The target is an HTH marR-type domain-containing protein.

Target sequence: MNENLNNGYAICPNSWIFDKKLSVEDLRLLLYLASNPSGDILELSKLFSLANSTTSKRLTKLKKLGYIEKIKGVFQISGGEL

Starting antibody Fv, numbered sequentially along each chain (H: heavy, L: light; target residues are unprefixed): VH: DVQLQESGPGLVKPSQSLSLTCSVTGYSITSKSAWNWIRQFPGNKLEWMGYIFYDGETDYNPSLKNRVSITRDTSKNQFFLKLNSVTAEDTARYYCTRFYKGITYWGQGTLVTVSA VL: DIVMTQSQKFMSTSVGDRVSITCKASQNVYRHVAWYQQKPGQSPKLLIYSASSRHTGVPDRFTGSGSGTDFTLTINNMKSEDLADYFCQQYDDAPDTFGAGTKLELK

Predicted starting complex, target first:
Amino acid sequence: MNENLNNGYAICPNSWIFDKKLSVEDLRLLLYLASNPSGDILELSKLFSLANSTTSKRLTKLKKLGYIEKIKGVFQISGGEL
Amino acid sequence: DVQLQESGPGLVKPSQSLSLTCSVTGYSITSKSAWNWIRQFPGNKLEWMGYIFYDGETDYNPSLKNRVSITRDTSKNQFFLKLNSVTAEDTARYYCTRFYKGITYWGQGTLVTVSA
Amino acid sequence: DIVMTQSQKFMSTSVGDRVSITCKASQNVYRHVAWYQQKPGQSPKLLIYSASSRHTGVPDRFTGSGSGTDFTLTINNMKSEDLADYFCQQYDDAPDTFGAGTKLELK
Repeated sequence: MNENLNNGYAICPNSWIFDKKLSVEDLRLLLYLASNPSGDILELSKLFSLANSTTSKRLTKLKKLGYIEKIKGVFQISGGEL
Repeated sequence: DVQLQESGPGLVKPSQSLSLTCSVTGYSITSKSAWNWIRQFPGNKLEWMGYIFYDGETDYNPSLKNRVSITRDTSKNQFFLKLNSVTAEDTARYYCTRFYKGITYWGQGTLVTVSA
Repeated sequence: DIVMTQSQKFMSTSVGDRVSITCKASQNVYRHVAWYQQKPGQSPKLLIYSASSRHTGVPDRFTGSGSGTDFTLTINNMKSEDLADYFCQQYDDAPDTFGAGTKLELK
């Protein structure tokens, strides 16, 4: 049976679970972006109950550290992470 | 094998602008990385000045009070530092660097002296 | 701004010794710390990133440890070529900030 993805799962590399460089908040954002690429800072901030500046700083940090990239205004997981 | 090389005038008069070029070989500045300017004062103190990302976004050290700007020319694979209204306190060795995933590559640095 | 404090500006040591250089961050920076070596007339060279990962070509005698606020660079079996300035850097929250440096000197 291959329908477990249809039950509202987020799928991540096991390496994220053991990555001591990620905070819990970083991991939550990465899990969301893995299935829901987004460039909408306001939407992401509302979704996680964060200030816009906190969201923006976290995205910039994750981009600088190589977990995500911004392509045509949209943040998505970097190639090779999934 | 990335190489970074700083260039520009070594002497700048007070109140003028300092302009430096970083020429990058072996890696495209539009590929994933942050492209930084860092300076080292007499006495060895290091200060991050800012970066331009591979996608063109910039961020600057607030301590520079909007005096700094970083731009690029992707066709020449170069990025630039401009620091306005310099004083003797801006005398330092200026480095350009590439940062990605915790790894930093440094240029050789260029000494800039601000003196009348 | 996150302050990175290297409490010892100078350390006297001997060839063959084990040397530990400390760096304290003013807030949690997780593991987003790098260590650099700088010799006179040269640019800084990366030794350690992500608190404990050795950069390519760095000898095994250099080890990094710590997380959160307290970080240590350890040199086992100190050699004369290890006499240099050592800087820590945090890259967790902009602006990136550096420690003031620790100079290793021979006794």

The structures are computed rather than measured, so every effect on binding is a prediction.

## Variant 1: L:Y30→S and L:D96→L

L:Y30 in CDR-L1 rests against S23, and L:D96 in CDR-L3 forms a salt bridge with K64. With both replaced, the variant ranks far lower. It has no reliable pose; losing the ring, the charge or both may be responsible.

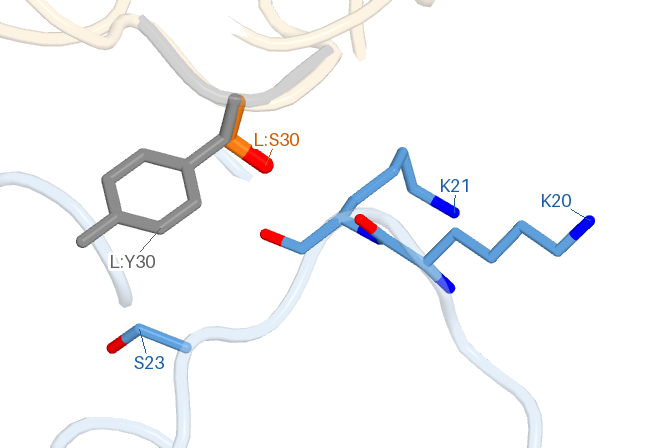
L:Y30→S overlaid on the parent pose near K20, K21 and S23, with old side chains gray, new ones orange and target residues blue. Here and below, any dashes link polar atoms that lie close in one sampled model; the discussion ignores those that don't recur across predictions.

## Variant 2: H:K32→R and H:D55→F

H:K32 in CDR-H1 pairs with E69, and H:D55 in CDR-H2 with K63. Computed binding goes down sharply, and the placement becomes uncertain. Arginine preserves a charge whereas phenylalanine removes one, making H:D55→F the likelier cause.

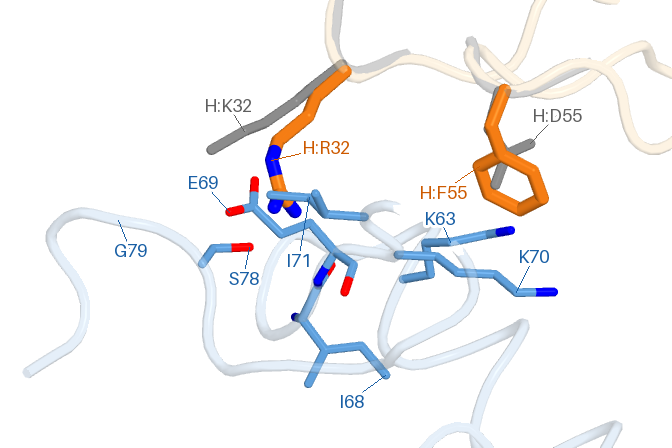
H:K32→R and H:D55→F overlaid on the parent pose near K63, E69 and K70.

## Variant 3: L:Y30→M and L:R31→A

These CDR-L1 neighbors contact a target loop, L:Y30 at S23 and L:R31 at K20. The variant ranks higher and becomes the parent sequence. L:M30 lies along K21, L22 and S23, while L:A31 only grazes K20 and K21. Flexible methionine may fit the loop better, and alanine removes a positive charge beside two lysines, but their contributions cannot be separated.

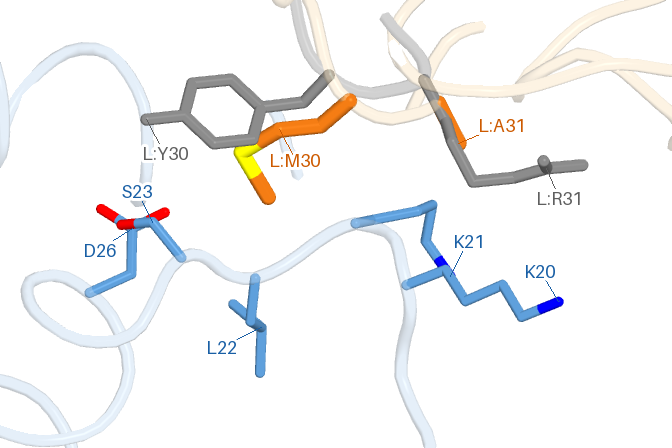
L:Y30→M and L:R31→A beside the target's K20–S23 loop.

## Variant 4: H:F99→V and L:D92→F

H:F99 in CDR-H3 leans on K64 and L65, and L:D92 in CDR-L3 makes a salt bridge with K61. Together the changes are expected to hurt badly. No dependable pose emerges, perhaps because valine covers less surface and phenylalanine cannot pair with lysine's charge as aspartate does.

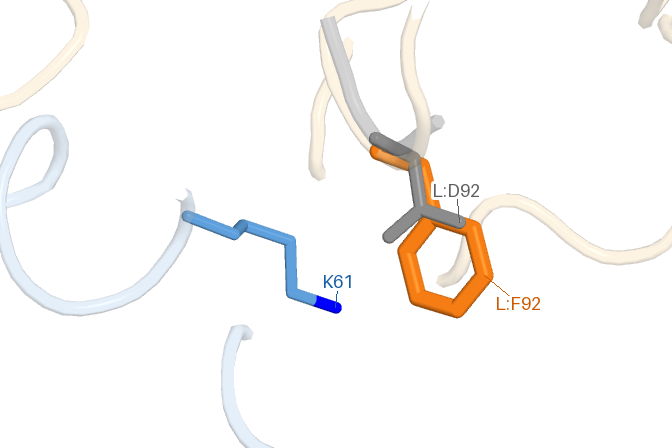
L:D92→F overlaid on the parent pose beside K61.

## Variant 5: H:Y100→D

The CDR-H3 tyrosine sits against G66. Computed binding is essentially unchanged, and the parent is kept. Aspartate finds no lasting partner, the H:K101 backbone hydrogen bond to K64 disappears, and L:M30 leaves K21. These contacts appear individually dispensable.

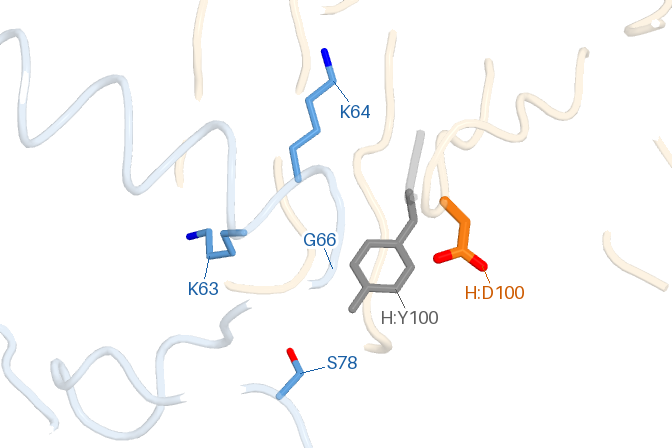
H:Y100→D near K63, K64, G66 and S78.

## Variant 6: H:T58→I

This CDR-H2 threonine has no persistent contact with the target. The change is expected to help and is carried forward. Isoleucine makes no persistent contact either, so the interface does not explain the gain.

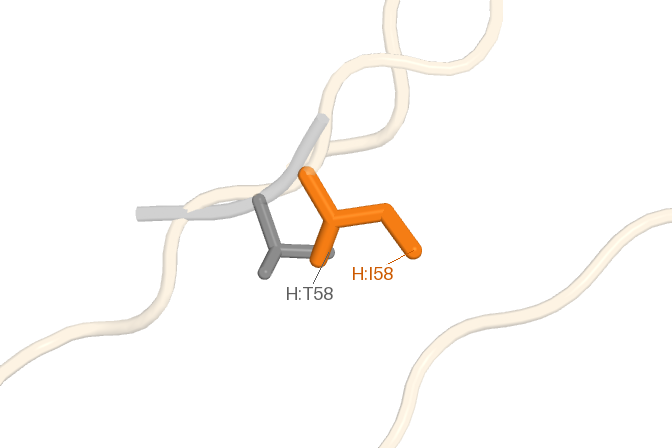
H:T58→I, with no target residue close enough to draw.

## Variant 7: L:M30→R

L:M30 spans K21, L22 and S23. Arginine here ranks far lower. It forms a salt bridge with D26 but also approaches the like-charged K61. Elsewhere, H:K101 pairs with E81, while both it and L:Y91 lose backbone hydrogen bonds involving K64. Repulsion and lost packing probably outweigh the new ion pairs.

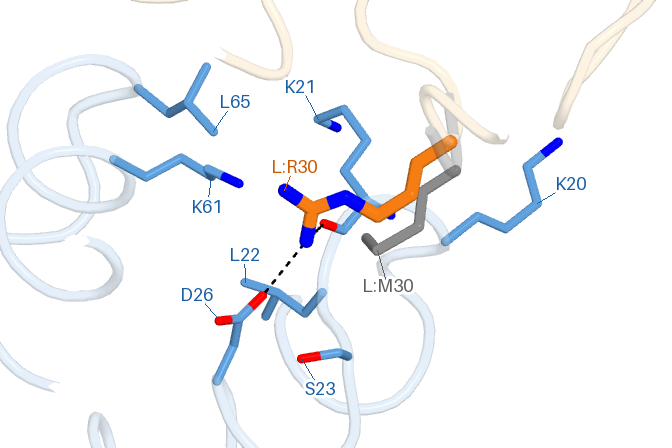
L:M30→R among K21, L22, S23, D26 and K61.

## Variant 8: H:F53→P

This CDR-H2 ring lies across T60, K63 and K64 on a target helix. Computed binding drops steeply, leaving no well-defined pose. Proline probably cannot cover the lysines' hydrocarbon stems as phenylalanine does, and it may distort the loop.

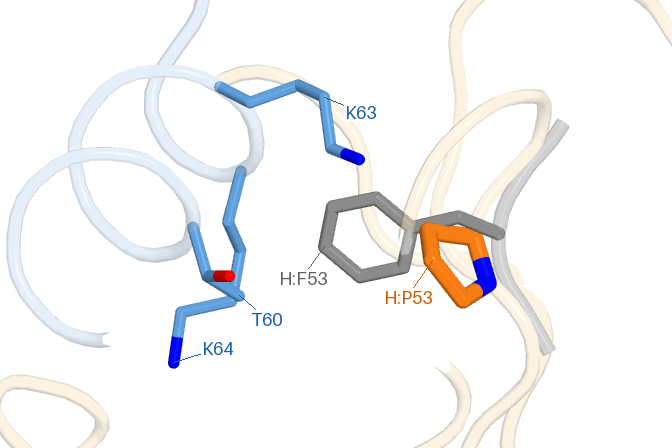
H:F53→P overlaid on the parent pose near T60, K63 and K64.

## Variant 9: H:F99→W and L:D92→G

In the parent, H:F99 touches K64 and L:D92 pairs with K61. The variant ranks far lower and cannot be placed with confidence. Tryptophan may crowd the site, although this variant shares with variant 4 the loss of the aspartate, which could explain both results.

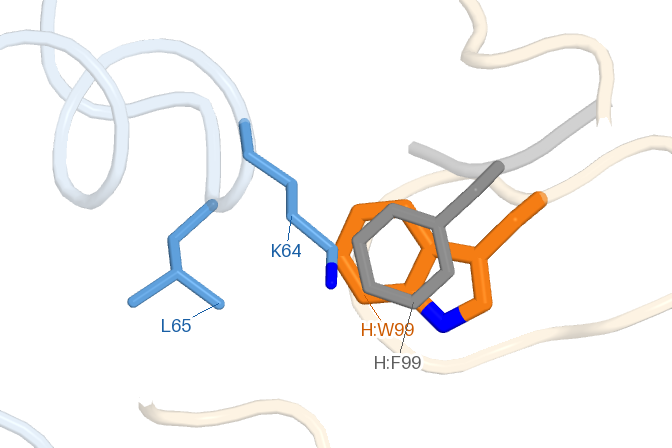
H:F99→W beside K64 and L65.

## Variant 10: H:Y54→E and H:F99→M

H:Y54 in CDR-H2 rests on K63 and hydrogen-bonds to the K70 backbone, while H:F99 contacts K64. Computed binding goes down. H:M99 still meets K64, but H:E54 only brushes K63. H:E57 trades its T60 hydrogen bond for a salt bridge with K70, H:Y51 reaches K64, and L:M30 leaves K21. Losing either ring could account for the decline.

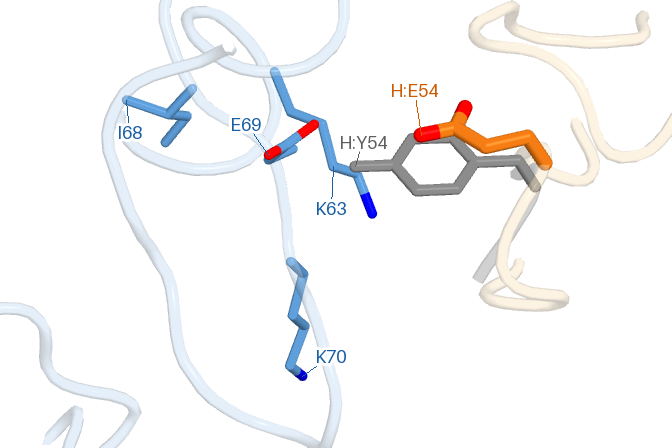
H:Y54→E near K63, I68, E69 and K70.

## Variant 11: H:E57→W

This CDR-H2 glutamate hydrogen-bonds to T60 and forms a salt bridge with K63. The change is expected to hurt substantially. Tryptophan retains a hydrogen bond to T60, and H:Y51 now touches that residue too, but the K63 bridge is gone. The negative charge therefore seems to be what matters.

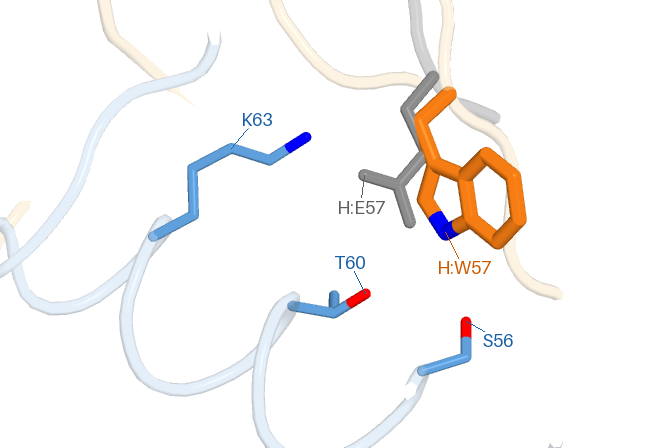
H:E57→W near S56, T60 and K63.

## Variant 12: H:D55→Y

H:D55 is the other acidic partner of K63. Replacing it alone sends computed binding far down, with no trustworthy pose. As in variant 2, an aromatic ring displaces the carboxylate, suggesting that this position needs the charge, a small side chain or both.

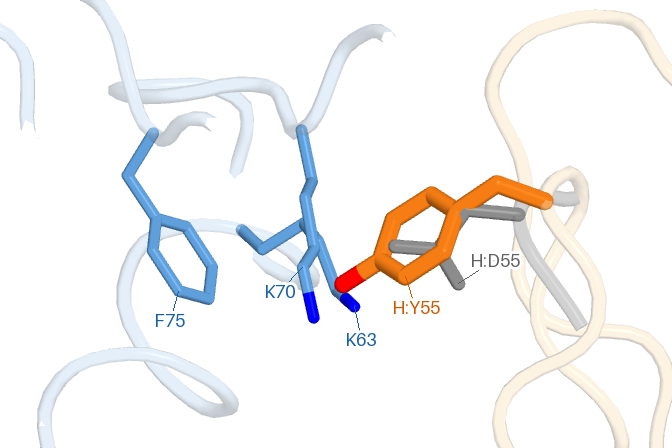
H:D55→Y overlaid on the parent pose near K63, K70 and F75.

## Variant 13: L:H32→N

The CDR-L1 histidine hydrogen-bonds to the K21 backbone and touches K21 and L65. This variant ranks far higher and becomes the parent sequence. Asparagine keeps both K21 interactions while giving up L65. L:A31 now lies against K20 with a backbone-to-backbone hydrogen bond, and L:S50 reaches K21, although H:Y54 loses its bond to K70. The smaller amide plausibly lets the light chain settle closer to the loop.

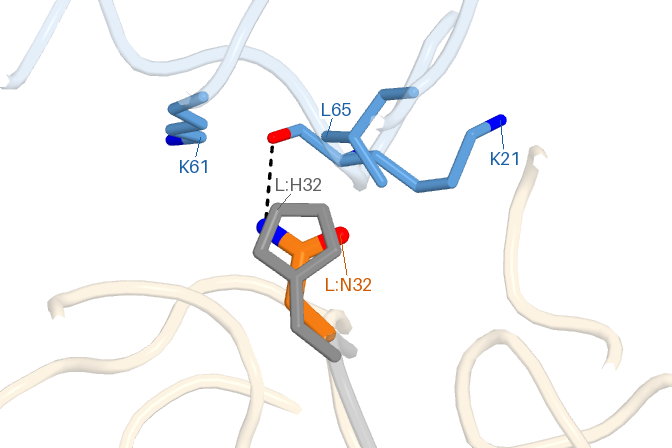
L:H32→N near K21, K61 and L65.

## Variant 14: H:F99→I and L:N32→D

H:F99 contacts K64 and L65, while L:N32 touches K21 and hydrogen-bonds to its backbone. The pair is expected to hurt greatly, and the pose is unresolved. Aspartate lacks asparagine's side-chain hydrogen-bond donor, and branched isoleucine may fit poorly in place of the ring; either could be the cause.

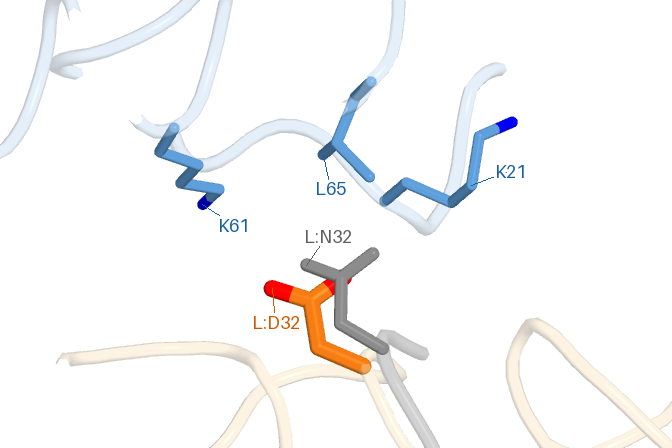
L:N32→D overlaid on the parent pose near K21, K61 and L65.

## Variant 15: H:A34→V

This CDR-H1 alanine makes no sustained target contact. The variant ranks about level with the parent, which is retained. Valine reaches K64, as does H:Y100, but extra packing around this already well-covered lysine apparently adds little.

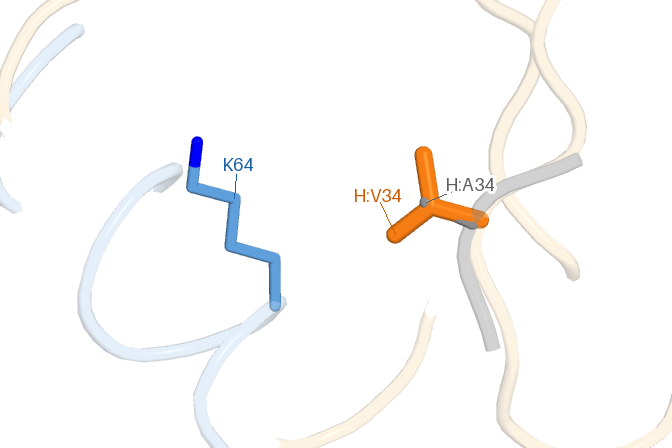
H:A34→V beside K64.

## What the predictions favor

The best design is variant 13, which carries L:Y30→M, L:R31→A, L:H32→N and H:T58→I. It ranks far higher than the start and has a confidently modeled interface.

Final sequence: VH: DVQLQESGPGLVKPSQSLSLTCSVTGYSITSKSAWNWIRQFPGNKLEWMGYIFYDGEIDYNPSLKNRVSITRDTSKNQFFLKLNSVTAEDTARYYCTRFYKGITYWGQGTLVTVSA VL: DIVMTQSQKFMSTSVGDRVSITCKASQNVMANVAWYQQKPGQSPKLLIYSASSRHTGVPDRFTGSGSGTDFTLTINNMKSEDLADYFCQQYDDAPDTFGAGTKLELK

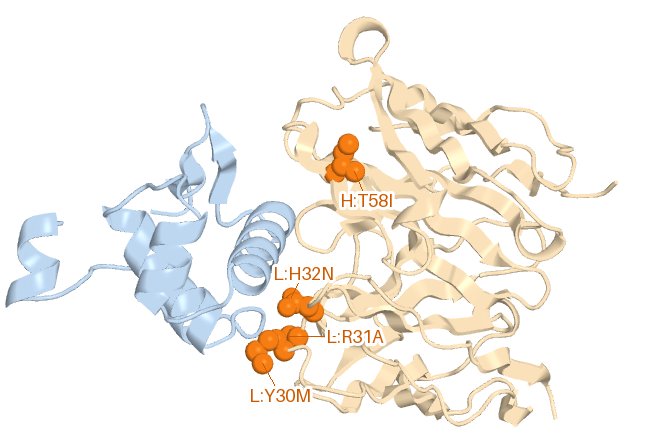
The final complex, with the target pale blue, the binder pale orange and changed side chains as orange spheres.

The predictions favor meeting this lysine-rich surface with well-placed carboxylates. The clearest evidence is for H:D55 and H:E57 at K63. L:D92 at K61 and L:D96 at K64 also look worth keeping, though each is changed only alongside another residue; L:D93 at K57 is untested. H:F53 supplies aromatic cover for K63 and K64. H:F99 is the safest choice against K64 and L65, with the same caveat about paired changes.

Along the K20–S23 loop, the models prefer uncharged side chains: flexible L:M30, small L:A31 and the compact amide of L:N32. H:I58 is favored for no evident interfacial reason, while H:Y100 and H:A34 tolerate the substitutions tried. The changes to avoid are aromatic rings in place of the acids that meet K63, proline in place of H:F53, and a positive charge at L:30, close to K61.